Designing a minibinder against an AbiEi family antitoxin domain protein

The target was a type IV toxin-antitoxin system AbiEi family antitoxin domain-containing protein from Paenarthrobacter.

Target sequence: MDLTQFLRSRLGAARTADLKRAGFSERTLASALSNGVITRLQRGVYVTKGADPDVVTAFRANGRLTCISAARFYGLWVLREPETLHLSCGNGLPKPRVVDHACMTHPPHPYLPVAGVADVLMHALRCRPELESLVMVQSAVSQALLSPDYLTSKLPGPRNGRARTVVGLVLPRAD

Starting minibinder: MDFDEILKLMEKLANNEYTDEEALEFYKEFHKNYRKYPKEFKKEFKKVLKKAKKISKTIEILFEIFFEFFEKN

A model of the two together, with the target as the first chain:
Amino acid sequence: MDLTQFLRSRLGAARTADLKRAGFSERTLASALSNGVITRLQRGVYVTKGADPDVVTAFRANGRLTCISAARFYGLWVLREPETLHLSCGNGLPKPRVVDHACMTHPPHPYLPVAGVADVLMHALRCRPELESLVMVQSAVSQALLSPDYLTSKLPGPRNGRARTVVGLVLPRAD
Amino acid sequence: MDFDEILKLMEKLANNEYTDEEALEFYKEFHKNYRKYPKEFKKEFKKVLKKAKKISKTIEILFEIFFEFFEKN
């Protein structure tokens, strides 16, 4: 797989460590830089022209796409596109153009700057209107990405009562 | 809500005459009652889909959930 094809599979952006892990030498990266095939977004991150703008924003913020902004990476149904980008940055710095969510508690997406599906759904259940979060959870369950019982088990306590109620409305996966 | 009332709400949704609260109410009533009236819901749901000419993205998604459920049960 050549560098351009690999970066396309990463939506046009990748960390140096991931490029090296995939077998691209420093010489190859230097050549691609000099030829304008890639540019340096920041230290340790390379992008192609036409890189996914949400992925680029997540890398710039040193965060991960989550909630409604991560839905498309897991094939989740979305009723309405959000007006603002939803990230989990791990550090509570104010970011006026994004909605920043709680820290991740599950492994993230293996190569995109995207939260793991459990965190995506927990963030959506706390953040989005009930119908929006219900539809996201239902699509995840229908695809067997996780079970409703698992998700309920990660939403303990009185603060999560609304979220657990929404999960309880999920129709069972048809066999 | 009784079965006839649930069907009236379903038709209201299919005609794009609803709020998000009403769509959620229908989902809740379907979830509560589908085991009581499985064949009846399936029959009426197909009728509504056949008549609907133009439905919102919200209703398309909800009906896709219900249609997939009915086809596999």

All structures and binding effects described here are model predictions, and experiments might show something different.

1. Y27L was expected to reduce affinity, so the starting design remained the incumbent. The binder's Tyr27, on helix 2, had rested against target Leu134, Leu169 and Leu171 and hydrogen bonded to Gln138. Leucine reached only Leu134, and the binder shifted. A shorter side chain with no polar group probably could not span this patch.

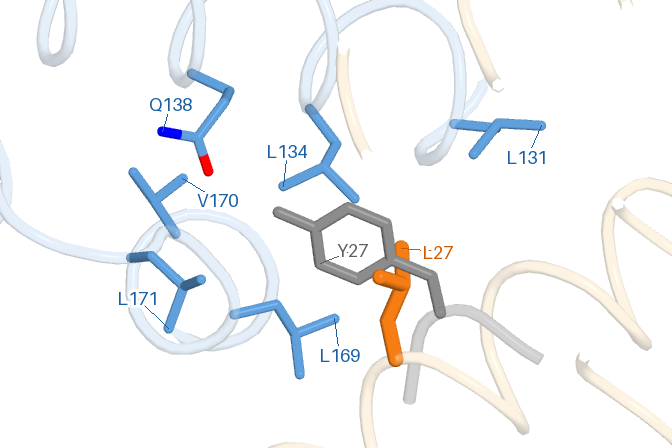
Y27L near target Leu134, Gln138, Leu169 and Leu171, with the old side chain gray, the new one orange and target residues blue. Each close-up shows one of several predicted models, with close polar atoms joined by dashes; some don't hold up in repeat predictions, and the text doesn't count them.

2. Y37S+V48T+E68D was predicted to be severely damaging. Binder positions 37, in a loop, and 48, on helix 3, had no consistent target contact before or after. Glu68 had grazed target Trp77 and Ser142, and aspartate grazed only Trp77. The binder nevertheless adopted a different pose, which these marginal contacts do not explain.

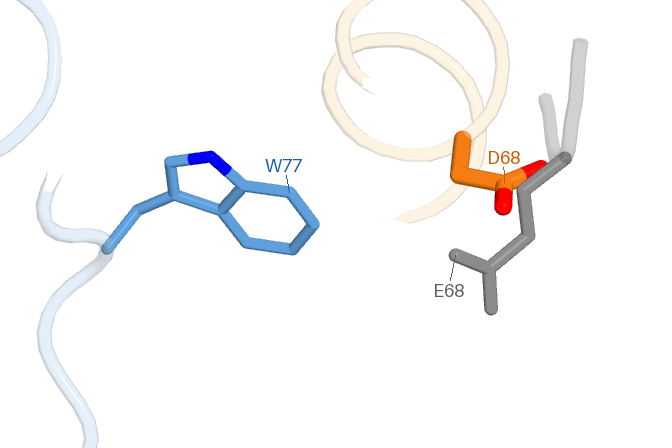
E68D beside target Trp77, with the old binder superposed on the new pose.

3. F30W+I65V+F66D underperformed the incumbent by a wide margin in silico. The binder's Phe30 and Phe66 had both met target Leu171, while Ile65 lay against target Trp77 and Gln138. None of the replacements held a contact, and the pose moved. Putting a carboxylate beside a leucine was plausibly costly, although the candidate did not separate that change from the others.

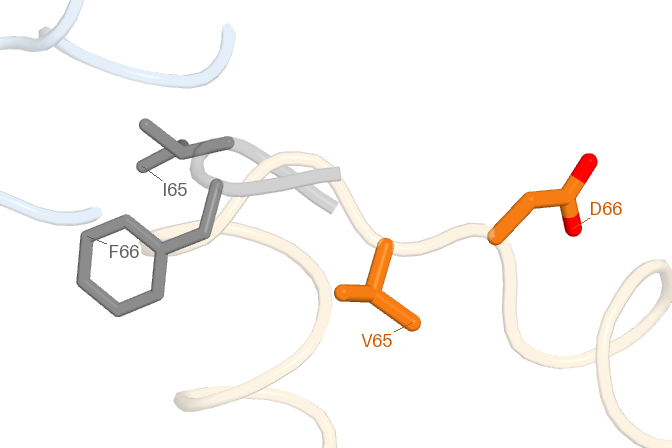
I65V and F66D, with the old binder superposed on the new pose.

4. L24F+Y27H+Y34F was predicted to be tolerated, without displacing the incumbent. Binder Phe24 kept the leucine's contact with target Glu130 and extended to Leu131, Leu134 and Leu169. Binder His27 still met target Leu134 and Leu171, but hydrogen bonded to the Leu169 backbone instead of Gln138. Position 34 stayed against target Leu171 without its hydroxyl. The added bulk at 24 may have offset the smaller ring at 27.

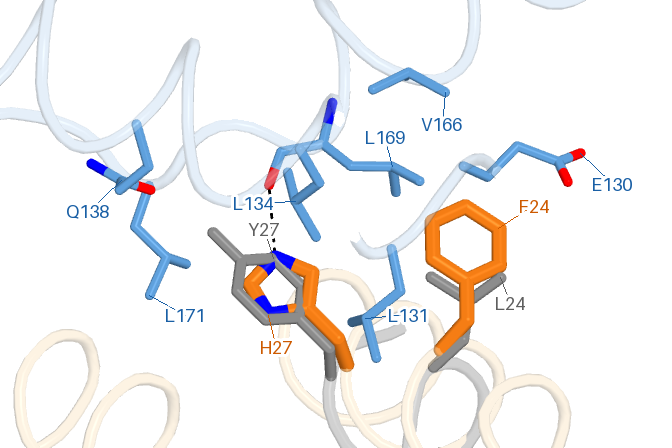
Y27H and L24F among target Glu130, Leu131, Leu134, Gln138, Leu169 and Leu171.

5. D20E+F26Y+L62I was expected to leave affinity about the same and was not kept. Binder Glu20 preserved the aspartate's salt bridge to target Arg80, suggesting that either acid can serve, and position 26 remained out of contact. Binder Ile62 settled against target Leu131, which the leucine had only brushed, but the combination brought no net benefit.

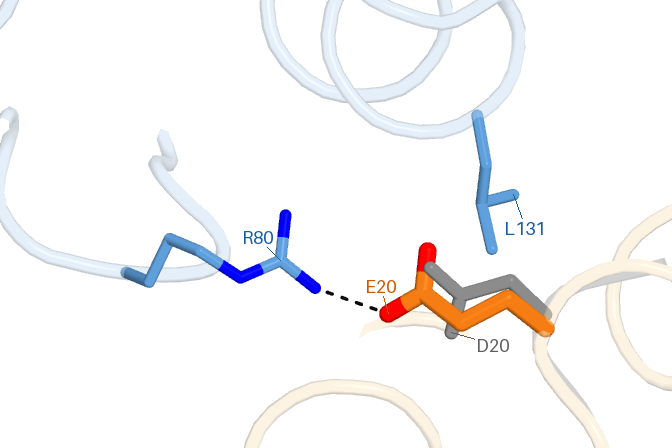
D20E near target Arg80 and Leu131.

6. F45L+L62I+E64K was expected to enhance affinity and became the incumbent. Binder Ile62 again engaged target Leu131, Lys64 gave up the glutamate's contact with target Trp77, and position 45 on helix 3 stayed out of the interface. Elsewhere, binder His31 moved its hydrogen bond from the backbone of target Gly168 to that of Leu169, and binder Phe30 left target Leu171. No single change can take the credit, particularly as L62I had just appeared in a neutral candidate.

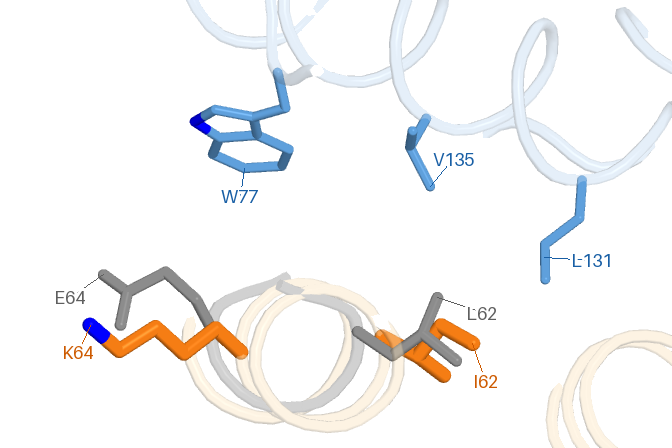
L62I and E64K with target Trp77, Leu131 and Val135.

7. Y27G+K28V+F69M was computed to be highly unfavorable. In the incumbent, Tyr27 lay against target Leu134 and Leu169 and hydrogen bonded to the latter's backbone. Binder Lys28 also leaned on Leu169, and binder Phe69 covered target Leu171 and Pro172. The candidate could not be placed reliably, so its contacts are unknown. Losing two aromatic rings and putting glycine into a helix could each have contributed.

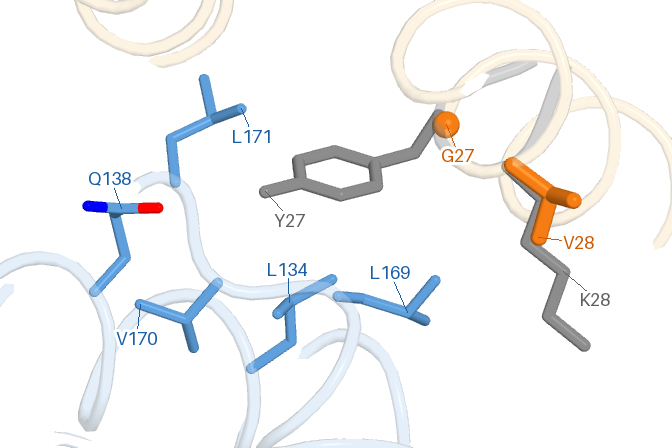
Y27G and K28V near target Leu134, Gln138, Leu169 and Leu171, with the candidate superposed on the earlier pose.

8. T58L+K72W+N73R was expected to be a weaker binder than the incumbent. Binder Leu58 kept the threonine's contact with target Leu79 and added Leu131, while the new residues at 72 and 73 lost touch with target Ala174. The binder also lost the Tyr27 hydrogen bond, along with the contacts from Ile62 to target Leu131 and from Phe66 to target Leu171. These losses may have outweighed the contacts gained.

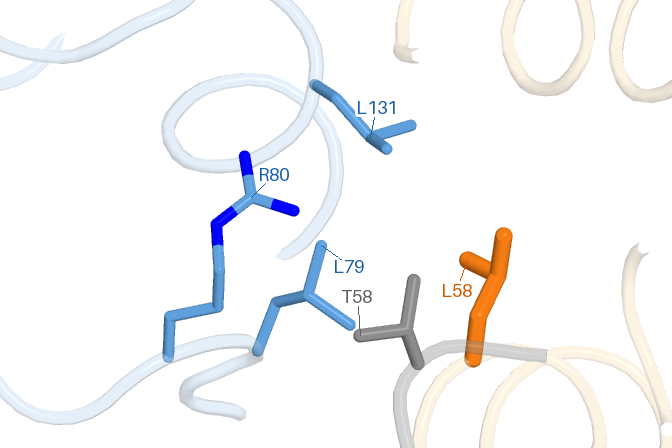
T58L beside target Leu79, Arg80 and Leu131.

9. Y27W outperformed the incumbent in silico and was carried forward with the changes from candidate 6. Binder Trp27 retained the contact with target Leu134 and the hydrogen bond to the Leu169 backbone, and its ring now lay against Val135 and Gln138 in place of Leu169. Binder Phe30 regained target Leu171, and the His31 hydrogen bond returned to target Gly168. The indole probably suited this site because it offers a broader nonpolar face while still donating a hydrogen bond.

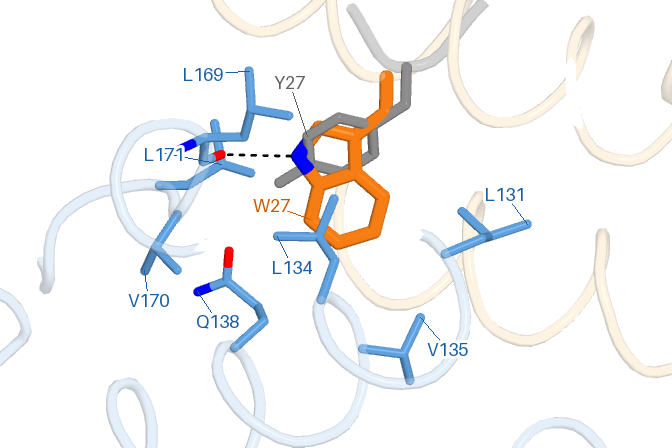
Y27W among target Leu134, Val135, Gln138 and Leu169.

10. H31F was predicted to be damaging relative to the new incumbent. Binder His31 had hydrogen bonded to the backbone of target Gly168 while touching Leu169 and Leu171. Phenylalanine met Leu171 and Pro172 but cannot donate such a bond, which suggests that a ring alone was not enough beside this stretch of backbone.

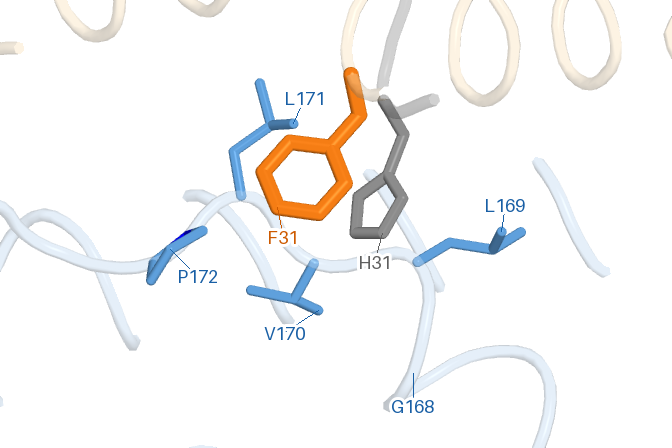
H31F alongside target Gly168, Leu169, Leu171 and Pro172.

11. K28F was computed to be roughly neutral, and the incumbent stood. Lysine and phenylalanine at this binder position both rested on target Leu169. The lysine's methylene groups apparently supplied enough nonpolar surface already, and the ring found no further partner.

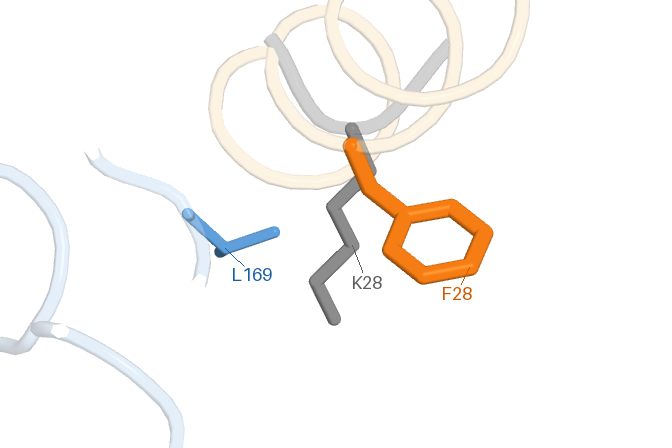
K28F next to target Leu169.

12. H31R was predicted to be tolerated but offered no advantage, so histidine stayed. Binder Arg31 kept the contacts with target Leu169 and Leu171 and extended the backbone hydrogen bonding from Gly168 to Leu169 and Val170 as well. Meanwhile, binder Tyr34 lost target Leu171. That loss, or the cost of ordering a flexible side chain, may have cancelled the benefit of the extra bonds.

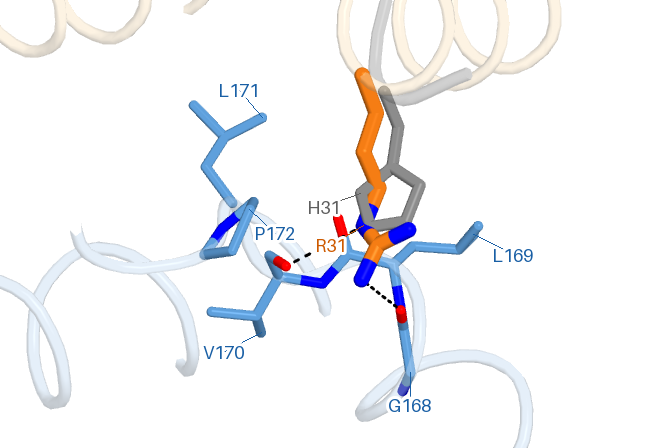
H31R alongside target Gly168, Leu169, Val170 and Leu171.

13. F30I performed about as well as the incumbent in silico and was not adopted. Binder Ile30 only skimmed target Leu171, where the phenylalanine had made a fuller contact. Binder Tyr34 picked up target Pro172, while binder Asn73 let go of target Ala174. The ring at 30 seemed dispensable, perhaps because other binder side chains also surrounded Leu171.

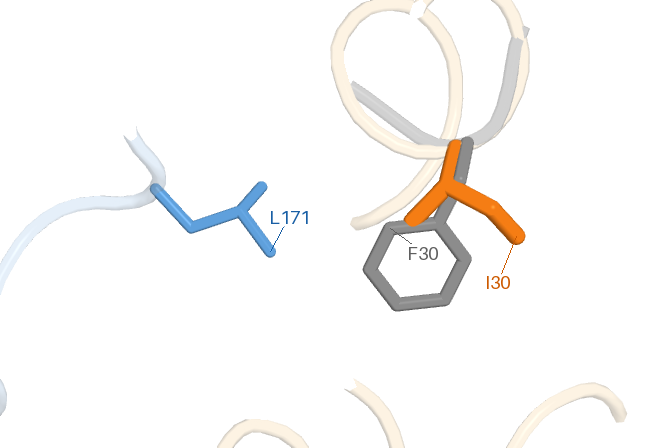
F30I next to target Leu171.

14. T58F was expected to reduce affinity. Like leucine at this binder position, phenylalanine kept target Leu79 and added Leu131. Across on helix 2, however, Leu24 lost target Glu130, Trp27 lost target Val135, and His31 lost its hydrogen bond to target Gly168. Read alongside candidate 8, this suggests that bulk at 58 disturbed the fit of the wider interface.

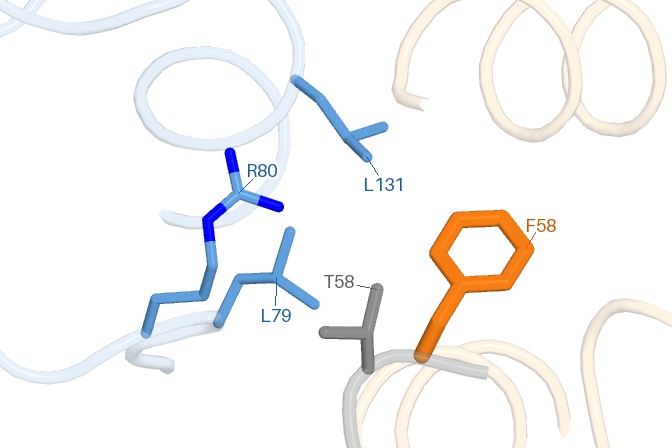
T58F beside target Leu79, Arg80 and Leu131.

15. K28I+K57V+F69K underperformed in silico. Binder Ile28 still met target Leu169, while Val57 lost the lysine's glancing contact with target Leu79. Binder Lys69 stayed against target Leu171 but replaced the ring's packing against Pro172 with a hydrogen bond to that residue's backbone. Aromatic rings sit well on proline, so this may have been a poor trade, although the change was never tested alone.

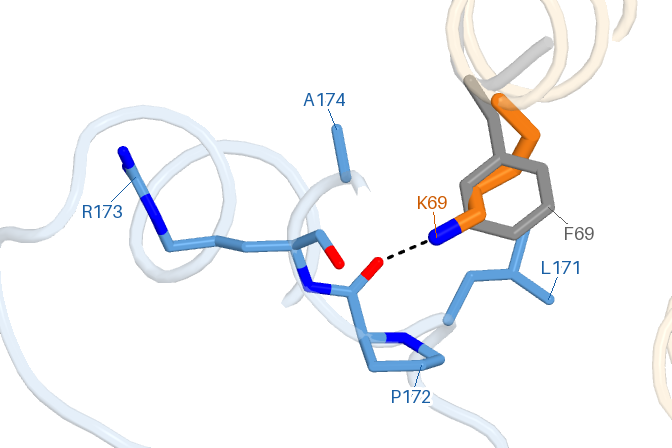
F69K near target Leu171, Pro172, Arg173 and Ala174.

16. H31L was computed to be unfavorable. Binder Leu31 preserved the contacts with target Leu169 and Leu171 but could not hydrogen bond to Gly168, and the binder's Tyr34, Ile61 and Ile62 also lost contacts. With leucine and phenylalanine both falling behind and arginine holding level, the likeliest requirement at 31 was a hydrogen bond donor.

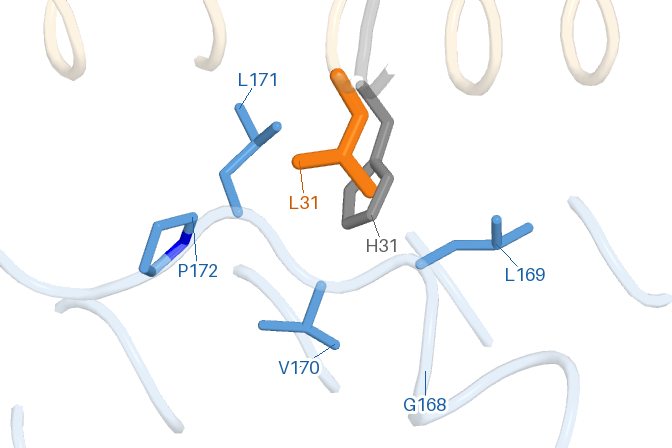
H31L alongside target Gly168, Leu169 and Leu171.

17. L24A was expected to be a much weaker binder. The binder's Leu24 had lain against target Glu130 and Leu131, whereas alanine held neither and the pose shifted. Since phenylalanine had been accommodated here in candidate 4, a substantial hydrophobic side chain was probably needed to seat this part of helix 2.

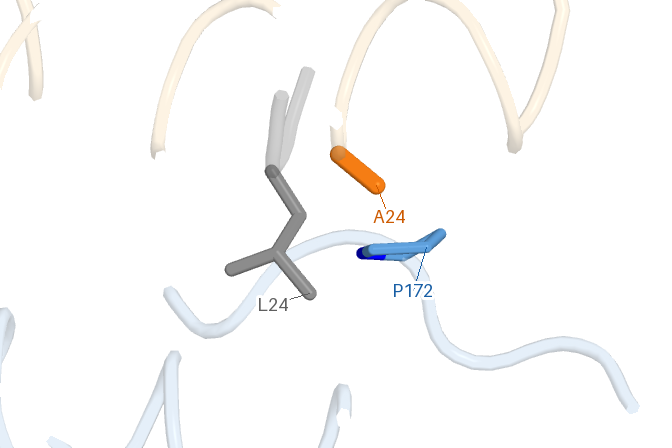
L24A with target Pro172 drawn and the old binder superposed on the new pose.

The best design overall was candidate 9, which carried Y27W+F45L+L62I+E64K. It far outperformed the starting design in silico, and its interface was predicted with confidence.

Final sequence: MDFDEILKLMEKLANNEYTDEEALEFWKEFHKNYRKYPKEFKKELKKVLKKAKKISKTIEIIFKIFFEFFEKN

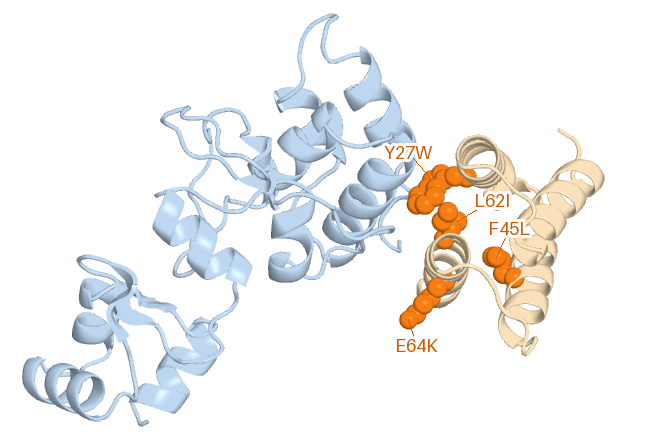
The whole final complex, with the target pale blue, the binder pale orange and the side chains that differ from the start as orange spheres.

Taken together, the predictions favored a binder whose helices 2 and 4 cover the target's leucine-rich surface while donating hydrogen bonds to the backbone at Gly168 and Leu169. On helix 2, they favored a large hydrophobic residue at 24 against target Glu130 and Leu131, tryptophan at 27 against target Leu134, Val135 and Gln138, and a donor such as histidine or arginine at 31. Either acid at 20 paired with target Arg80, and positions 28 and 30 accepted the nonpolar replacements tried singly.

On helix 4, the favored design kept a small threonine at 58 beside target Leu79, isoleucines at 61, 62 and 65 across target Trp77, Leu79, Leu131 and Val135, and phenylalanines at 66 and 69 around target Leu171. Its Lys64 also lay against target Trp77 in the final model. Apart from 58, these positions were never changed alone, so their individual preferences are less certain. The predictions argued against shrinking 24 to alanine, replacing the ring at 27 with leucine, making 31 purely nonpolar or adding bulk at 58, and more tentatively against placing a charge at 66 or 69.